Varying a minibinder against ribosomal protein bL9

The surface this binder covers on bL9, a protein of the bacterial large ribosomal subunit, is a patch of beta strands with loops alongside. The strands offer a tryptophan, an isoleucine and threonines among a few charged side chains, while the loops are rich in acidic residues. The binder is a helical miniprotein of 65 residues.

Target sequence: MEVILSQDVNDLGHTGDIVKVKDGFARNYLIPRQLAMAATDANKKRIEALKAKRAAAEAEKRAAAEAIAEKLAKVSCTVTVEVNDQEKLYGAVSESEILKALELEGHHFERKDLVLEKPIEELGIFDVGIQLHPDVVGKFRLWVTKK

Starting binder: SEDEEMSDEEIEEGYAKMEEAAEKYGYTDEFQEAKRFMQKHDIRNYRTFMKFYKSFMKRAEAAAQ

The predicted pose of the binder on its target:
């Protein structure tokens, strides 16, 4: 019989999967333990509707993040730093100063959203990432200049 | 030396090279932004100018790929 998994089951599938199993296994083990439910036409339609709703919501979230990333690509922010005699920074650019500069450009993000492959330790123009969605990183330009 | 201020002619030559690269790579809006920034901050020290110049050139070339 076909069953819909109510939770992840090793070697069988994930929550919401429709799998075919022996009738006895479904009736005597999976269903009584609430690991699965009968794959009736009503349950199948309900699960497919739920999967479609989740997919649409996820696509909408990703599209919104991509729109923000496009706006960020046109953003430039400036931070000023102190440097030594060789115009080398004493340390990495402060994430707090980067976030303040973004806020002045109308963008509010948290420290955990910043994505830097390596610390910025010199003057110049850099790409700085913002984690907008698990699959979307927006980038903006950061200008690091001396006072 | 590298710590000396650039002459106006040297600065304009640097901008001209940046503009040439920007036109080649389709990066002209970014060049105008970079020029405005460097002028606003009076970037005239050779070492400082070269840091922004090199950063710009690297980004312009990468944008074309």
């Amino acid at each position: 019989m076909e069953v819909i998994l109510s939770q992840d089951v090793n070697d069988l599938g994930h929550t919401g999967d429709i799998v075919k199993v022996k009738d006895g296994f479904a009736r005597n083990y999976l269903i009584p333990r609430q690991l699965a439910m009968a794959a009736t036409d009503a349950n199948k339609k309900r699960i497919e509707a739920l999967k479609a709703k989740r997919a649409a919501a996820e696509a909408e979230k990703r599209a919104a993040a991509e729109a923000i990333a496009e706006k960020l690509a046109k953003v430039s922010c400036t931070v000023t730093v102190e440097v030594n005699d060789q115009e080398k920074l004493y340390g990495a650019v402060s994430e707090s100063e980067i976030l303040k500069a973004l806020e002045l450009e109308g963008h509010h993000f948290e420290r955990k959203d910043l994505v830097l492959e390596k610390p910025i330790e010199e003057l110049g123009i850099f790409d700085v990432g913002i984690q907008l969605h698990p699959d979307v990183v927006g980038k903006f330009r950061l200008w690091v200049t001396k006072k | 030396s590298e710590d000396e201020e650039m002459s106006d002619e040297e600065i304009e030559e640097g901008y001209a090279k940046m503009e040439e690269a920007a036109e080649k790579y389709g990066y002209t809006d970014e060049f105008q932004e970079a020029k405005r920034f460097m002028q606003k901050h009076d970037i005239r020290n050779y070492r400082t100018f070269m840091k922004f110049y090199k950063s710009f050139m690297k980004r312009a070339e990468a944008a074309a790929q």

All the structures and binding outcomes here are computed, and none is measured. Each trial makes one or more substitutions in the reference, the best design so far. The first reference is the starting binder, which cannot be placed on the target with confidence, so its contacts are unknown.

Trial 1 changes D to N at position 3, removing a negative charge from a binder loop. Predicted affinity shows no real departure from the reference. The variant has no reliable placement either, and the substitution is set aside.

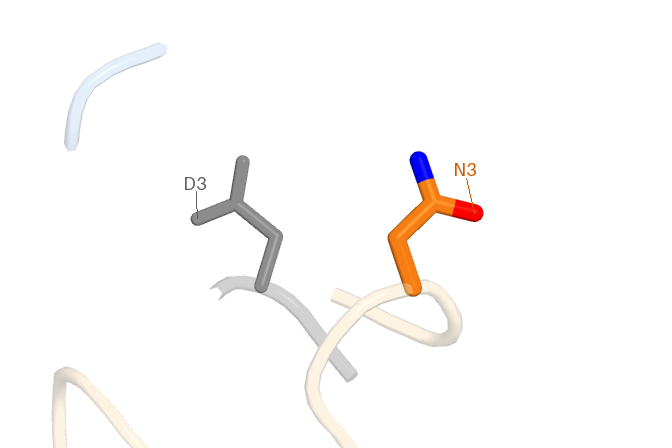
D to N at position 3, with the old binder laid onto the new pose and no target residue near enough to draw; close-ups show old side chains in gray, new ones in orange and target residues in blue. Dashes in these pictures mark polar contacts in a single prediction; the text goes by what most predictions agree on, which may be fewer bonds.

Trial 2 combines D to N at position 3 with N to K at position 45, also in a loop. Binding-wise, the variant is predicted to be about unchanged. Making the binder more positive leaves its placement unresolved, and the reference stays.

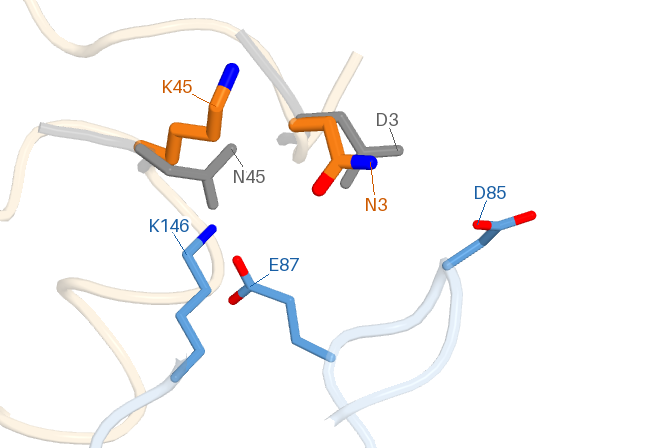
N to K at position 45 and D to N at position 3, with target D85, E87 and K146.

Trial 3 changes K to R at position 51 and F to I at position 52, both in helix 3. Against this target, the pair is computed to be unfavorable and is dropped. There are no dependable contacts to explain why, and neither substitution can be singled out.

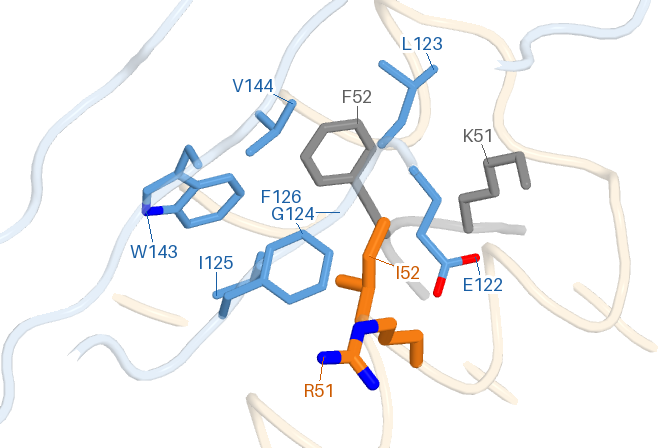
K to R at position 51 and F to I at position 52, with target E122 through F126, W143 and V144.

Trial 4 changes A to Y at position 34 and F to V at position 37, adding one aromatic ring to helix 2 and removing another. Modelled affinity stays about level with the reference. How this variant sits is also uncertain, and it is not kept.

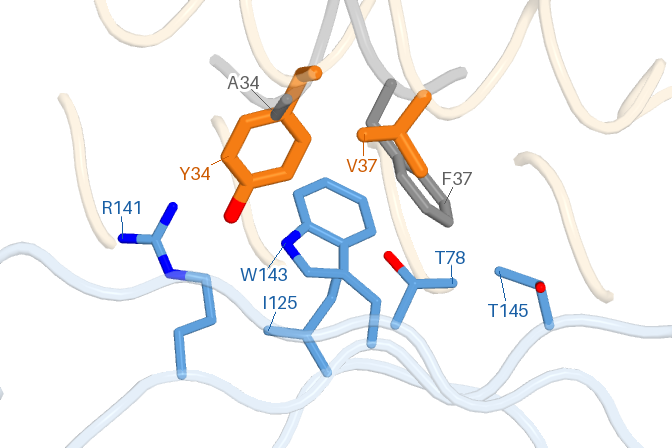
A to Y at position 34 and F to V at position 37, with target T78, I125, R141, W143 and T145.

Trial 5 changes K to N at position 51 and Y to F at position 53, in helix 3. Predicted binding is greatly improved, and this variant becomes the reference. The binder now has a confident placement, in which its N51 rests against target E122 and hydrogen bonds to both E122 and the backbone of L123. Binder F53 makes no consistent target contact. A short amide plausibly fits these polar partners better than a long, flexible lysine, but F53 could help within the binder, so the credit belongs to the pair.

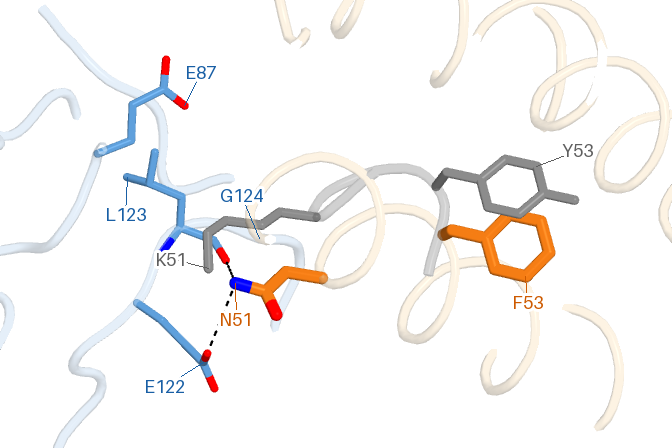
K to N at position 51 and Y to F at position 53, with target E87, E122, L123 and G124.

Trial 6 changes H to N at position 41, in helix 2, where the histidine lies against target T145. The substitution is predicted to be unfavorable for binding and is dropped. Asparagine only grazes T145, and hydrogen bonds disappear between the binder's D42 backbone and target K146, and between binder N51 and the target's L123 backbone. The smaller side chain may seat the binder less well.

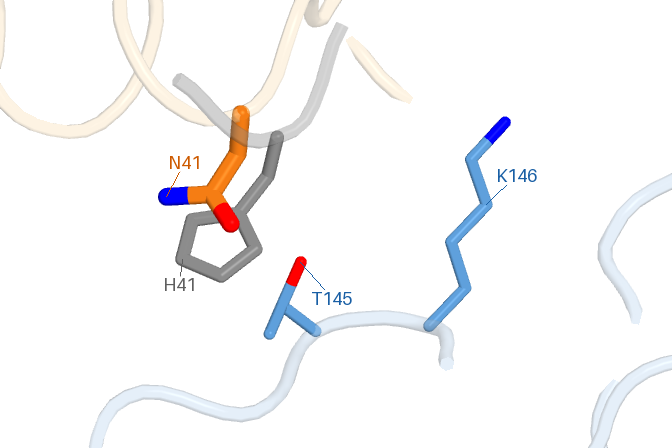
H to N at position 41, with target T145 and K146.

Trial 7 changes H to T at position 41, replacing the same ring beside target T145. Predicted affinity declines steeply from the reference, which stands. The variant can no longer be placed reliably. Threonine probably lacks the histidine's reach, and its branched shape is less suited to a helix.

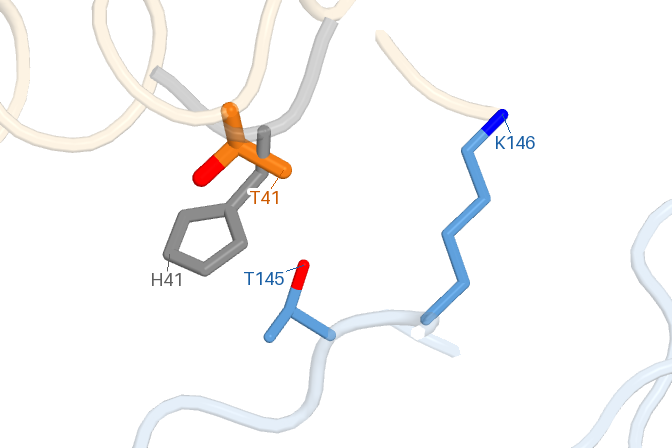
H to T at position 41, with target T145 and K146.

Trial 8 changes Y to L at position 27 and H to K at position 41. Both are in helix 2, where the tyrosine brushes target R141 and the histidine meets T145. In the model, binding is severely impaired, and neither is kept. The placement is again uncertain. Together with the other substitutions at 41, this suggests that length alone cannot replace the ring, although losing the tyrosine may contribute.

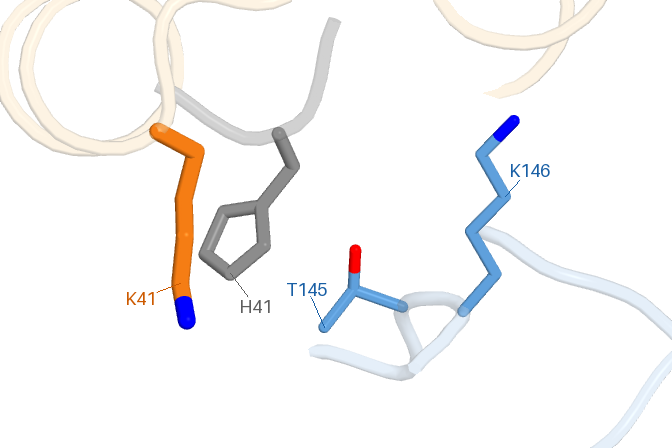
H to K at position 41, with target T145 and K146.

Trial 9 changes I to V at position 43, a loop residue in faint contact with target T145. The computed effect on binding is unfavorable, so isoleucine stays. Valine has no lasting target contact. Binder H41 gains a hydrogen bond to T145, but the binder's D42 backbone loses its bond to target K146. Binder R47 also loses its bonds to the target backbone at Q86 and E87, and comes near the like charge of target K88. The isoleucine may matter mainly by shaping its loop.

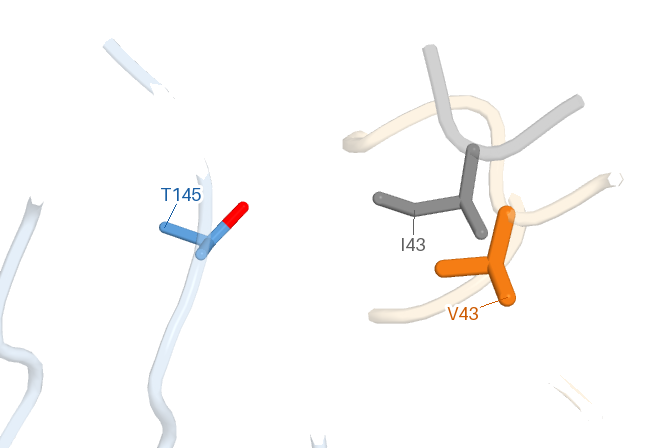
I to V at position 43, with target T145.

Trial 10 changes F to M at position 52, whose ring in helix 3 lies across target L123, G124, I125 and W143. Expected affinity falls far below the reference, and the variant is discarded. No trustworthy placement remains. Methionine is also hydrophobic, so the likely need is for shape: a flat ring can cover the space over a glycine in a way a flexible chain may not.

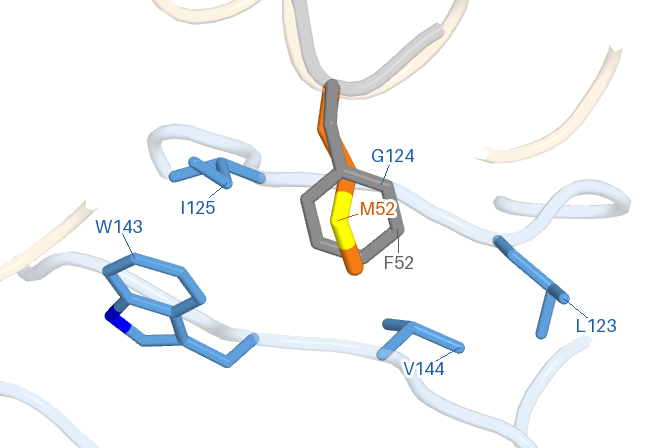
F to M at position 52, with target L123, G124, I125, W143 and V144.

Trial 11 changes D to N at position 3 and R to H at position 59. The aspartate has no stable target contact. The arginine, in helix 3, forms a salt bridge with target D127 but also presses against the positively charged R141. Binding-wise, the variant is predicted to be improved, and it becomes the reference.

Binder N3 now meets target Q86, and binder H59 nestles against I125, D127 and R141. Target R141 loses a salt bridge with binder E33 and gains a hydrogen bond with binder Y27. Relieving repulsion between the arginines is a plausible reason for the gain. The substitution at 3 made no clear difference in trial 1, but that binder had no settled placement, so either substitution could matter here.

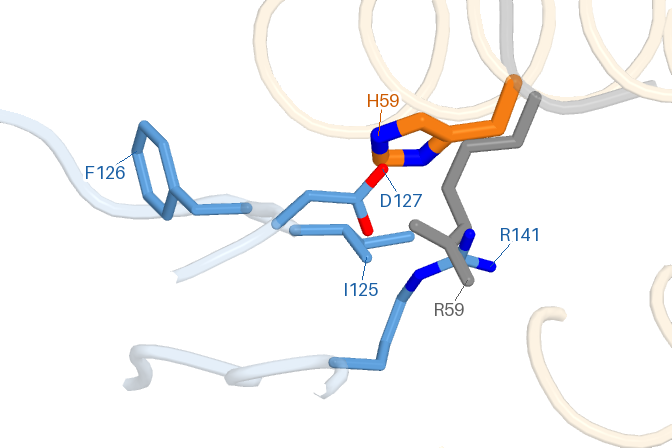
R to H at position 59, with target I125, F126, D127 and R141.

Trial 12 changes N to K at position 45, where the loop asparagine rests on target E87. The substitution is modelled as favorable for binding and joins the reference. Lysine keeps that contact, binder T48 now leans on E87 too, and binder N3 gains hydrogen bonds with target Q86. Meanwhile, binder R47 gives up contacts with target Q86, E87 and K88. A positive charge probably suits this acidic loop, even though no salt bridge appears. The same lysine brought no gain in trial 2, perhaps because it helps only once the rest of the binder is seated.

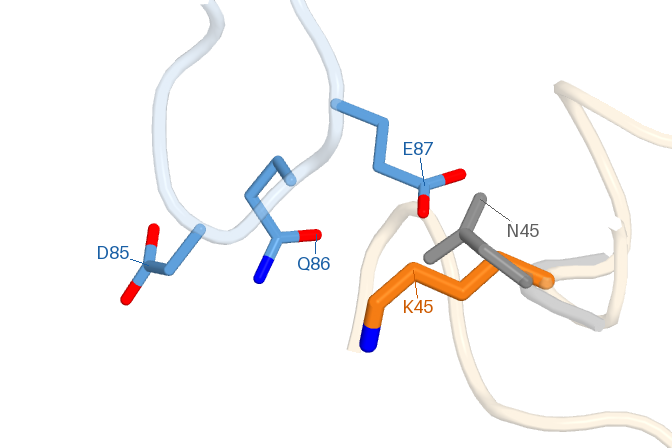
N to K at position 45, with target D85, Q86 and E87.

Trial 13 changes I to L at position 43 and F to W at position 52. The isoleucine skims target T145 and K146, while the phenylalanine covers L123, G124 and I125. Computed affinity drops sharply from the reference, and both are rejected. The variant has no dependable placement. Tryptophan may be too bulky for the site, or leucine may disturb the loop, and this trial cannot separate the two.

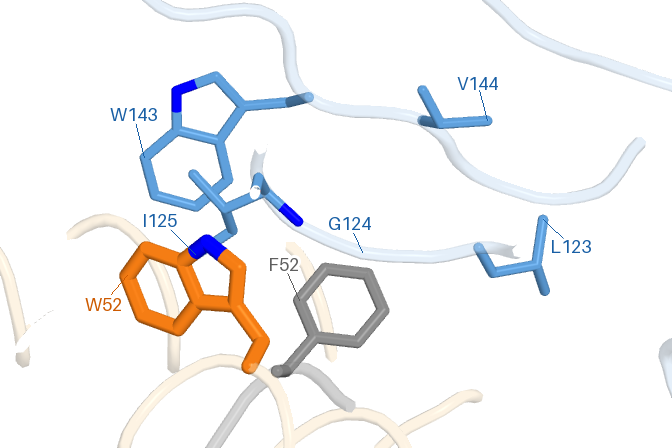
F to W at position 52, with the variant laid onto the earlier design's pose beside target L123, G124, I125, W143 and V144.

Trial 14 changes F to M at position 37 and D to E at position 42. From helix 2, the phenylalanine spans target T78, W143 and T145, and the loop aspartate hydrogen bonds through its backbone to target K146. Binding is predicted to be heavily impaired, so the reference holds.

Binder E42 keeps the backbone bond, while M37 reaches T78 and W143 but no longer T145. Binder H41 and K45 gain hydrogen bonds to the target backbone, but binder N3 stops resting on target Q86 and binder R47 approaches the like-charged target K88. Losing the broad aromatic contact is a reasonable explanation, though the glutamate may share the blame.

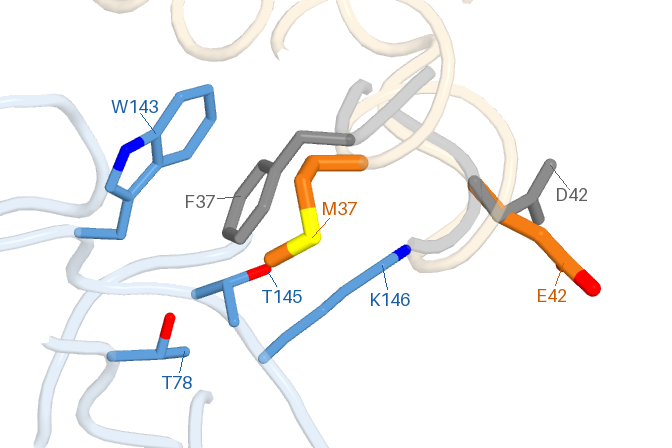
F to M at position 37 and D to E at position 42, with target T78, W143, T145 and K146.

Trial 15 changes E to L at position 2 and N to G at position 51. The loop glutamate only brushes target Q86, whereas the asparagine hydrogen bonds to target E122 and the L123 backbone. Against this target, the pair is predicted to be strongly unfavorable and is dropped. Binder L2 finds no steady partner, and G51 loses those bonds, barely reaching L123 and G124. Binder N3, H41 and T48 lose interactions as well. Glycine removes the amide and tends to loosen helices, making it the likelier cause, though it is not tested alone.

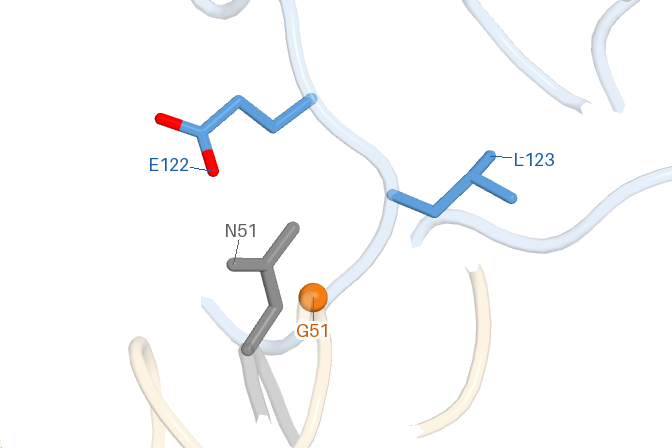
N to G at position 51, with target E122 and L123.

Trial 16 changes D to N at position 42 and S to F at position 55. The aspartate's backbone bonds to target K146, and the serine, in helix 3, touches target I125 and hydrogen bonds to its backbone. Predicted affinity hardly departs from the reference, which is retained. Binder N42 preserves the backbone bond. F55 trades the serine's hydrogen bond for contact with target I125, F126, D127 and R141, while binder H59 loses contact with I125 and R141, and binder Y27 loses its bond to R141. The gains and losses may simply cancel.

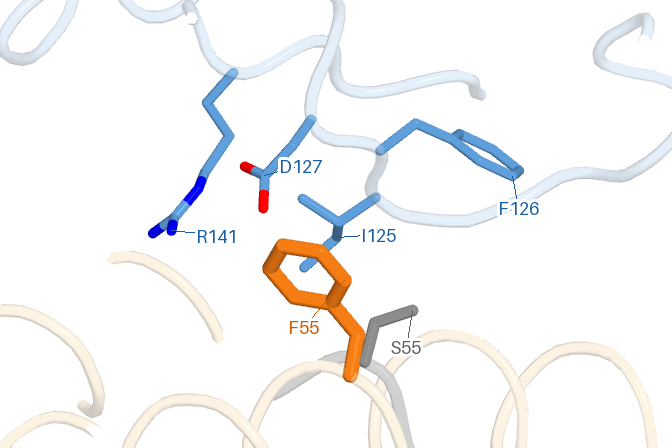
S to F at position 55, with target I125, F126, D127 and R141.

Trial 17 changes H to T at position 41, in a reference whose histidine now both touches and hydrogen bonds to target T145. Binding-wise, the variant is computed to be greatly impaired, and histidine stays. As in trial 7, the placement becomes uncertain, suggesting that the gains elsewhere cannot make up for this ring.

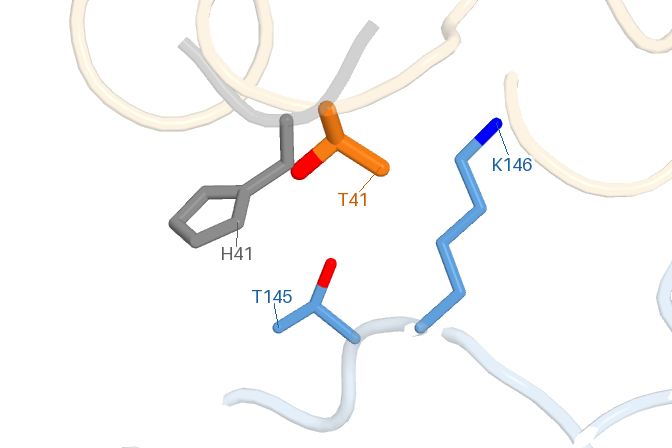
H to T at position 41, with the variant laid onto the earlier design's pose beside target T145 and K146.

The best design overall is the one from trial 12. It carries D to N at position 3, N to K at position 45, K to N at position 51, Y to F at position 53 and R to H at position 59. Its predicted binding is far better than that of the start, and its interface is modelled with confidence.

Final binder: SENEEMSDEEIEEGYAKMEEAAEKYGYTDEFQEAKRFMQKHDIRKYRTFMNFFKSFMKHAEAAAQ

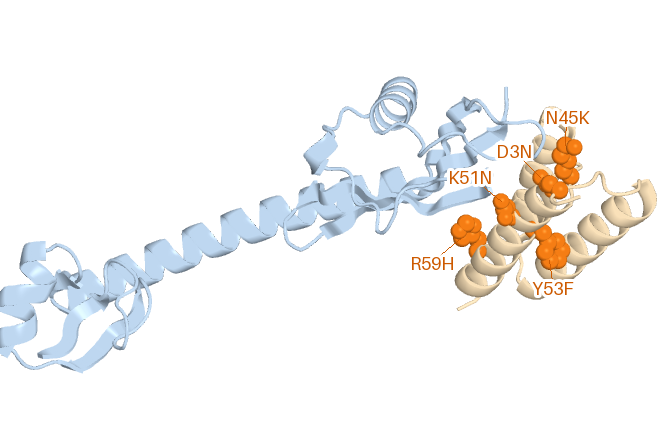
The whole final complex, with the target in pale blue, the binder in pale orange and side chains that differ from the start as orange spheres.

For this target, the predictions favor rings against the strands: binder F37 over target T78, W143 and T145, binder F52 over target L123 through I125, and binder H41 against target T145. The evidence is most direct at 41 and 52, where single substitutions weaken predicted binding. Binder E33 and A34 add contact with W143.

Around that core, they favor compact hydrogen-bonding side chains. On the binder these are N51 facing target E122 and the L123 backbone, T48 facing E87, N3 facing Q86, and H59 beside D127 and R141, with binder Y27 also reaching R141. A lysine at 45 suits the acidic target loop once the binder is seated. Position 55 appears more tolerant, and position 42 makes its bond through the backbone.

The predictions argue against replacing the rings at 41 and 52 or shortening the isoleucine at 43. With less certainty, because those substitutions came in pairs, they also argue against methionine at 37, glycine or a long basic side chain at 51, and an arginine at 59 next to the target's R141.